# A nanobody against a putative quinol monooxygenase

The target is a putative quinol monooxygenase from Microbacteriaceae, possibly just one domain of it.

Target sequence: MTYLLINKLTTQPGKRDEVTQILLTSGAAFDDQEACLMSLVSHDTNEDDVVWVQDVWTDRAAHERAMADPRMQEYVRAAIPLLAGMPEQHEIVVAGGKIPFDLG

Starting nanobody, numbered sequentially along the chain: DVQLQESGGGSVQAGGSLTLSCTASGLSNLEVDFGWYRQAPGKERELIATILSDGTTHYKDSVQGRFIITRDNTGDNTKSTVTLQMNRLKPEDTAVYYCNTINPRYFQITWGQGTRVTVSS

Folding the sequences together gives this model.
């Protein structure tokens, strides 16, 4: 089953760009992982301290292996002190959709 | 849900020692890290010690050699306890001390409420 993971991260004041860079760098380190079909880091348009992370995985086990990787955990550990609270996390199964479009 | 209970704060004369304790309960597994942070009046919260799930420790230079973080095997897979032994305390160690747990596999963070440490001259 294809899984979409949605994470809402609230950062400490003034830390959104730093958190964003950590998240983008970790994504680039795993660019050749075919089980990750999409990974997006987005800034909330209304809340200056909010970052959204959306990942699509071919299966849950692939995501669990990626998150167990010590290199990924090092990025997560770097980001966590910059957050204001717990991430809001949602795991959902993709039922279908249209072909992805290019991000301009 | 993960819950943290901190204890051991108080007042001590410079040169003295205190032991802080932090018990996490409601864990989904023991693959969590613990961190100790402190926040002095008028200053930013700072990370001072960590212990990873594999036992690896890291200390901020200002506490290296004086503070010791240890992790106890406790109970079942839903609880873990960490201590911070603080030796040779200085007035500049005065702060509110917070523990947290991090499950980096699931990007989960829980913070404690804090415990106050006061070191008198």

All structures and binding effects here are computed rather than measured, and they may be mistaken.

## CDR1 and CDR3

The first variant is Asp33→Glu + Phe107→Met. In CDR1, Asp33 forms a salt bridge with the target's Arg77, while Phe107 in CDR3 sits among the target's Leu9, Val76, Ile80, Leu83 and Pro87. Predicted binding is weaker, and the complex cannot be placed reliably. Flexible methionine may fill that hydrophobic pocket less well than a ring, though the longer acid could also contribute.

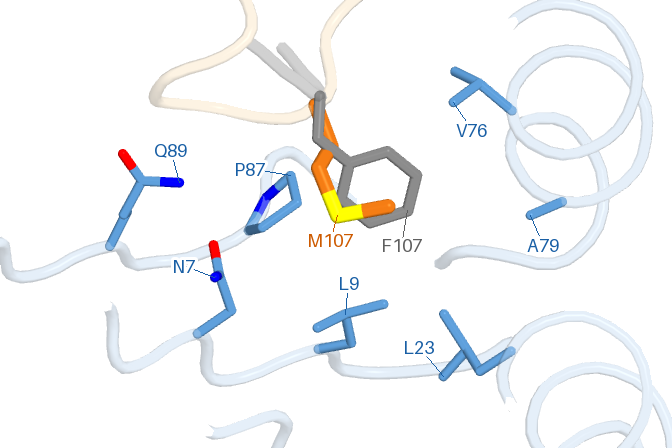
Phe107→Met, with the old side chain gray, the new one orange, and target residues including Leu9, Val76 and Pro87 blue. Here and below, any dashes link polar atoms that lie close in one sampled model; only those that persist from model to model count as bonds in the text.

Tyr106→Asn + Ile109→Asn replaces a tyrosine that grazes the target's Gln89 and an isoleucine resting on its Ile80 and Pro87. The pair weakens predicted binding and leaves the pose uncertain. A polar amide is probably a poor partner for those two nonpolar residues.

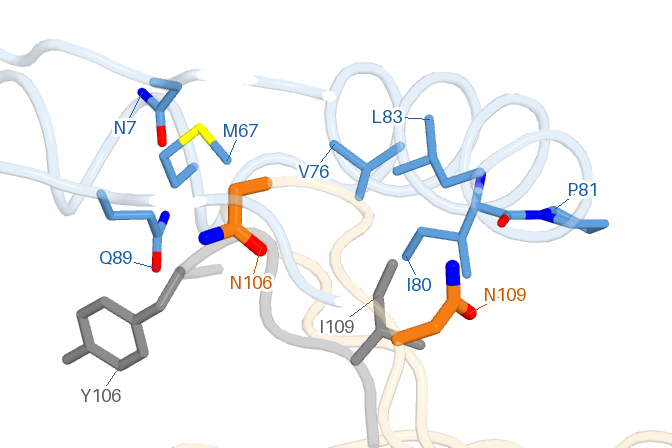
Tyr106→Asn + Ile109→Asn, overlaid on the earlier pose near the target's Ile80, Leu83 and Gln89.

Asp33→Gly + Pro104→Gly removes the salt-bridging acid and a proline lying against the target's Gln73, Val76 and Arg77. Predicted binding is about the same, and the starting sequence remains the working design. No dependable pose emerges, but the result suggests that neither side chain is essential at this stage.

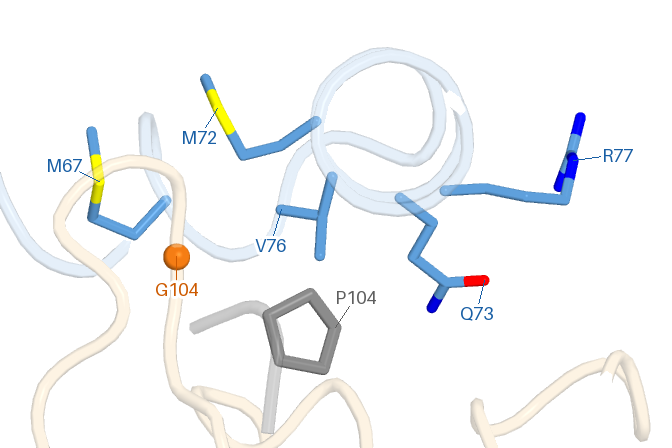
Pro104→Gly beside the target's Gln73, Val76 and Arg77.

Asn100→Trp alters a CDR3 residue with no steady target contact. It makes little difference to predicted binding and is not kept. With the placement unresolved, there is no evidence that the large ring finds a partner.

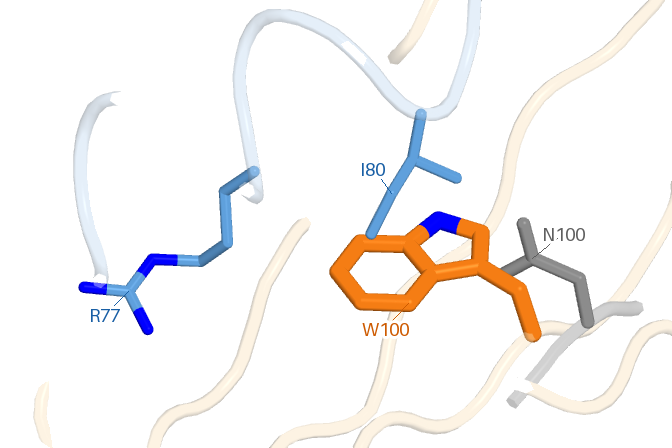
Asn100→Trp with the target's Arg77 and Ile80.

## CDR3 from position 104 to 109

Pro104→Met + Phe107→Val changes both the proline on the target's Gln73–Arg77 helical turn and the ring in the pocket. Binding is predicted to weaken, with no trustworthy pose. Valine is much smaller than phenylalanine and may leave the pocket partly empty, although the two mutations cannot be separated.

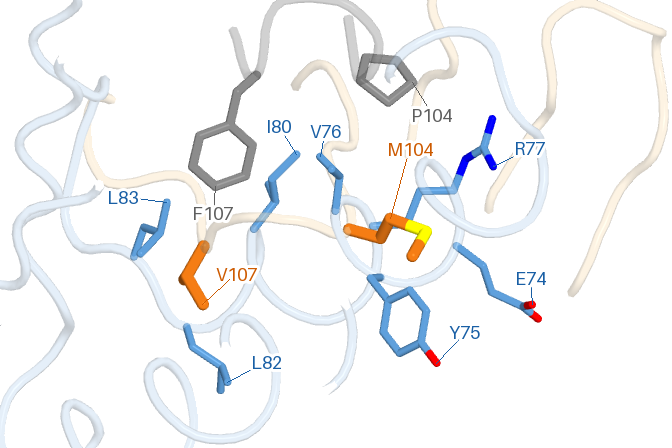
Pro104→Met + Phe107→Val, overlaid on the earlier pose near the target's Val76, Arg77 and Ile80.

Ile109→Tyr alone puts an aromatic ring where isoleucine meets the target's Ile80 and Pro87. Predicted binding is weaker, and this time one mutation is responsible. The geometry is unclear, but the site plausibly prefers something compact and nonpolar.

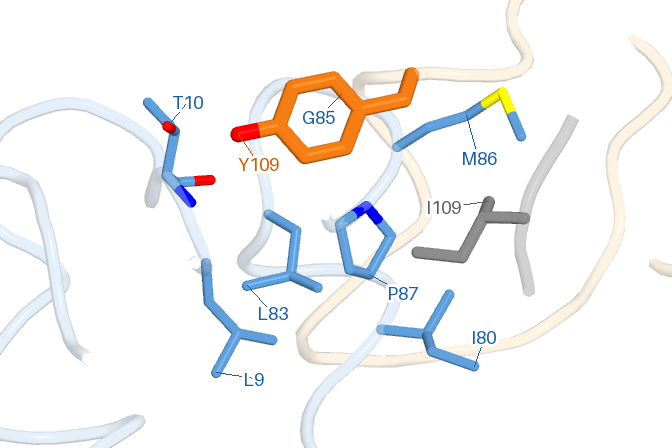
Ile109→Tyr, overlaid on the earlier pose among the target's Ile80, Met86 and Pro87.

Pro104→Met + Ile109→His revisits the proline beside the target's Val76 and the isoleucine beside its Pro87. The result is weaker predicted binding and no settled arrangement. Histidine's polar ring may share the drawbacks of asparagine and tyrosine, though methionine at 104 has now appeared in two unfavorable pairs.

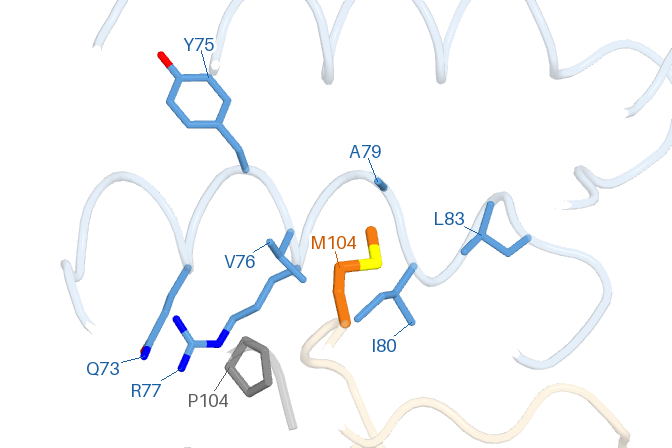
Pro104→Met, overlaid on the earlier pose by the target's Gln73, Val76 and Arg77.

In Arg105→Leu + Tyr106→Asn, the arginine had been lying along the target's Met67 and Ala68, and the tyrosine brushing its Gln89. Predicted binding weakens, and the pose is too uncertain to read. Leucine may lack the reach of arginine's long aliphatic stem, or asparagine at 106 may be the liability.

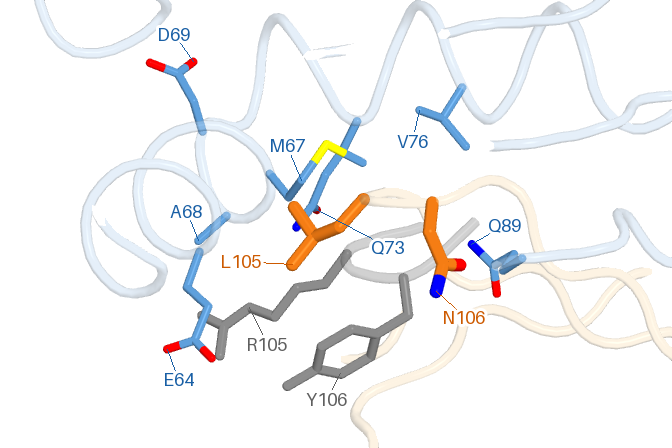
Arg105→Leu + Tyr106→Asn, overlaid on the earlier pose near the target's Met67, Ala68 and Gln89.

Pro104→Val + Arg105→Ala changes neighbors that together cover the target's Met67, Ala68, Gln73, Val76 and Arg77. This variant is predicted to bind more weakly and yields no reliable complex. Alanine probably gives up most of the arginine's contact, while valine's share is unknown.

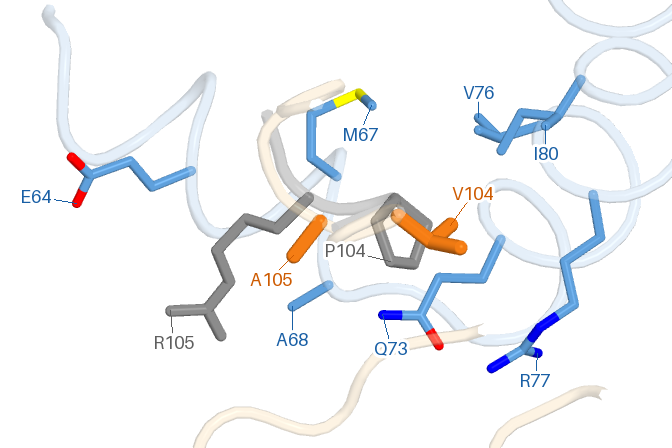
Pro104→Val + Arg105→Ala facing the target's Met67, Ala68, Gln73 and Val76.

## Around the target's Ile80

Ile102→Val takes one methyl group from a CDR3 side chain touching the target's Ile80. Predicted binding is stronger, and this becomes the working design. Valine keeps the contact, and the framework's Arg45 gains a hydrogen bond to the backbone of the target's Leu83. The smaller residue may let the nanobody settle closer.

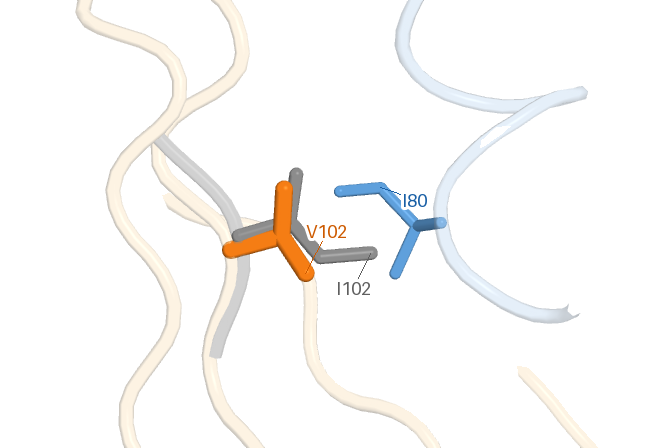
Ile102→Val against the target's Ile80.

His58→Arg + Ile109→Pro pairs a CDR2 residue lacking steady contacts with the isoleucine on the target's Ile80 and Pro87. Together they strengthen predicted binding, and both are carried forward. Arg58 forms a salt bridge with the target's Glu74, and Pro109 keeps isoleucine's partners while adding Met86. Elsewhere, the binder's Glu44 pairs with the target's Lys15, Phe107 reaches its Ala79, and Trp111 meets its Ile80. Charge complementarity and a compact ring that stiffens the loop are both plausible reasons.

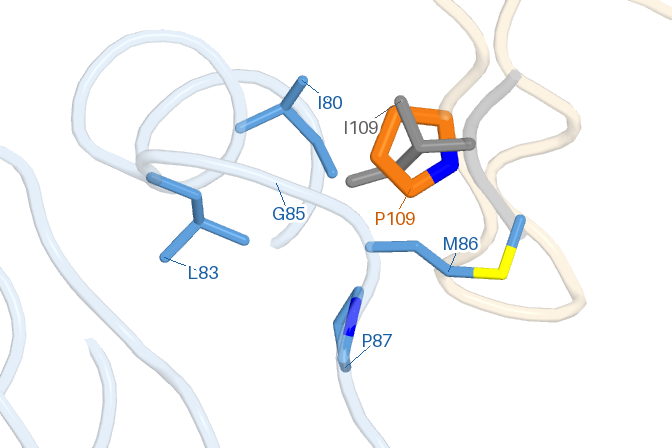
Ile109→Pro beside the target's Ile80, Met86 and Pro87.

Val102→Tyr + Pro104→Val replaces the valine on the target's Ile80 and the proline, which now touches its Gln73 and Val76. Against the working design, predicted binding is weaker. Tyr102 spans the target's Val76 and Ile80, while Val104 touches only Gln73, also making a backbone hydrogen bond to it. Further along, the binder's Arg105 loses the target's Ala68, Phe107 loses its Ala79, and Tyr106 loses a backbone hydrogen bond to its Gln89. The bulky tyrosine may be levering the loop away.

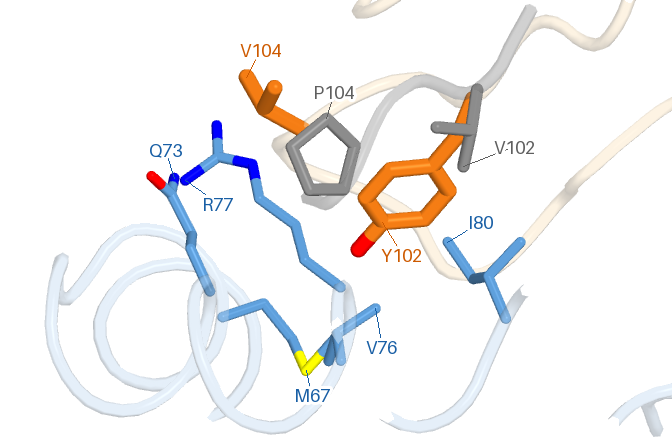
Val102→Tyr + Pro104→Val over the target's Gln73, Val76 and Ile80.

## CDR2 and CDR3 between the target's helices and Gln89

Ser53→Pro + Tyr106→Arg changes a CDR2 serine with no steady contact and the tyrosine whose backbone bonds to the target's Gln89. Predicted binding comes out stronger, so both join the working design. Pro53 only grazes the target's Arg77, and Arg106 keeps the backbone bond despite lying near the like charge of the target's Arg60. The binder's Phe107 adds a backbone bond to the target's Gln89, Gln108 meets its Met86 and Asp33 presses against its Arg77, although Pro104 loses its Val76. The new side chains' own contacts explain little, so the benefit may lie in loop shape.

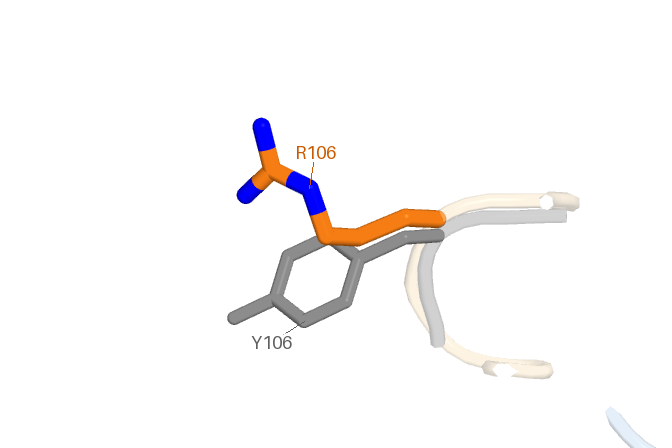
Tyr106→Arg, with no target residue near enough to be drawn.

Val102→Leu + Phe107→Arg alters the valine on the target's Ile80 and the ring enclosed by its Leu9, Val76, Ala79, Ile80, Leu83 and Pro87. Predicted binding is far weaker, and no credible pose remains. Burying a charge in that greasy pocket is the likeliest cause, though leucine may add crowding at 102.

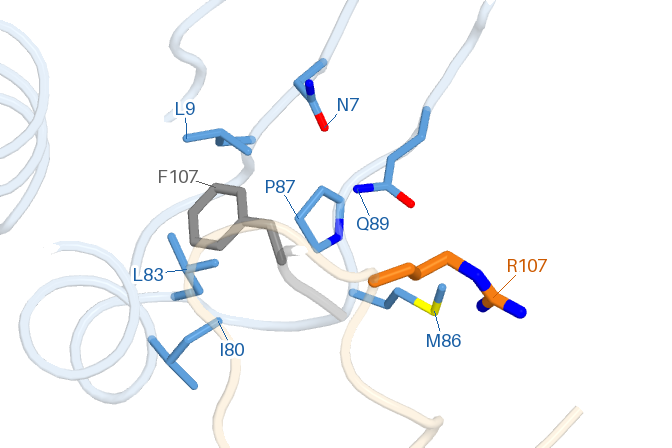
Phe107→Arg, overlaid on the earlier pose near the target's Leu9, Ile80, Leu83 and Pro87.

Leu52→Met + Pro104→Ile exchanges a CDR2 leucine on the target's Arg77 and a proline now touching only its Gln73. The variant is predicted to bind more strongly and becomes the working design. Met52 stays on Arg77, Ile104 covers the target's Gln73, Val76 and Arg77, and Arg105 regains its Met67. Asp33 keeps its salt bridge with less packing, and the binder's Arg58 no longer lies near the like-charged Arg77. Isoleucine may fit this helical turn particularly well, but methionine and valine at 104 were tried in other contexts, and Met52 may share the credit.

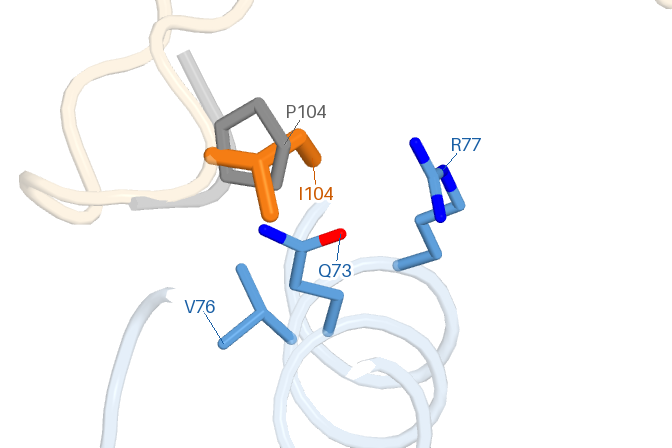
Pro104→Ile against the target's Gln73, Val76 and Arg77.

Arg105→Tyr + Phe107→Trp replaces the arginine along the target's Met67 and Ala68 and enlarges the ring in the pocket. Predicted binding becomes far weaker. The pose shifts: Tyr105 merely skims the target's Gln73, and Trp107 picks up its Met67 but loses Leu9 and Ala79. The binder's residues 106 to 108 all lose their hydrogen bonds to the target's Gln89, and Arg45 loses its bond to Leu83. New packing on the target's Arg77, Ile80 and Pro81 does not compensate. Tryptophan may be too large to seat properly, though tyrosine could also displace the loop.

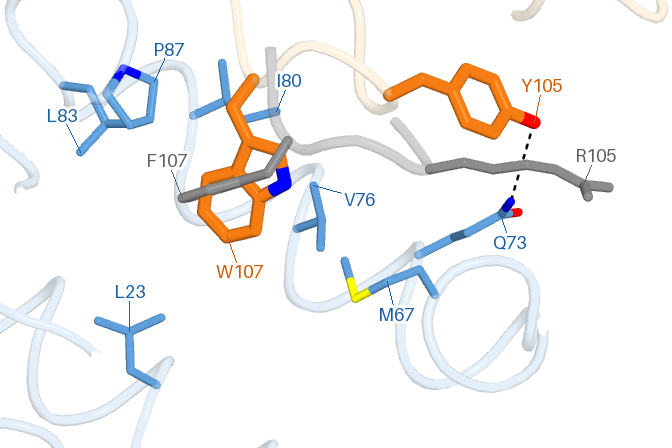
Arg105→Tyr + Phe107→Trp among the target's Met67, Gln73, Val76 and Ile80.

## What the target wants

The best design carries Leu52→Met + Ser53→Pro + His58→Arg + Ile102→Val + Pro104→Ile + Tyr106→Arg + Ile109→Pro. Its predicted binding is far stronger than the starting nanobody's, and its interface is modelled with confidence.

Final sequence: DVQLQESGGGSVQAGGSLTLSCTASGLSNLEVDFGWYRQAPGKERELIATIMPDGTTRYKDSVQGRFIITRDNTGDNTKSTVTLQMNRLKPEDTAVYYCNTVNIRRFQPTWGQGTRVTVSS

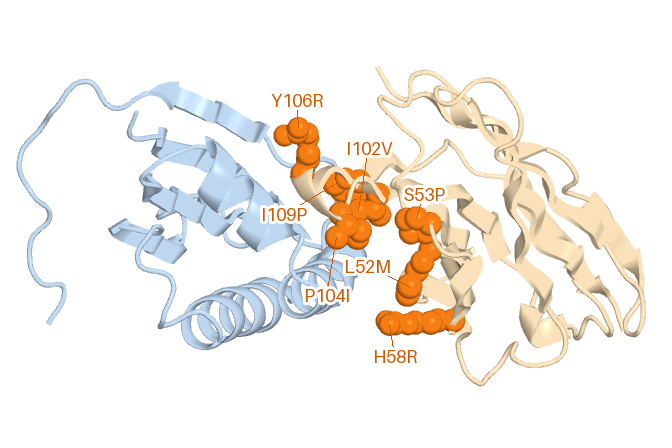
The final complex, with the target pale blue, the binder pale orange, and side chains that differ from the start as orange spheres.

The predictions favor a closely fitted hydrophobic center around the target's Ile80. The binder's Phe107 fills the pocket between the target's Leu9, Val76, Leu83 and Pro87, flanked by small nonpolar residues, Val102 and Pro109. Ile104 and Arg105 cover the neighboring helical surface, while the framework's Tyr37 and Trp111 rest on the target's Pro81 and Leu83, respectively.

Around that center, the favored design matches charges: the binder's Asp33, Glu44 and Arg58 pair with the target's Arg77, Lys15 and Glu74, and Met52 lies along Arg77. Its residues 106 to 108 hydrogen-bond to the target's Gln89, largely through the backbone, and Arg45 bonds to the backbone of the target's Leu83.

The predictions argue against bulk at binder position 102, polar or aromatic residues at 109, and replacing Arg105 or Phe107, especially with a charge or a larger ring at 107. Most of this rests on paired mutations: only the benefit of Val102 and the cost of Tyr109 are established singly in the predictions.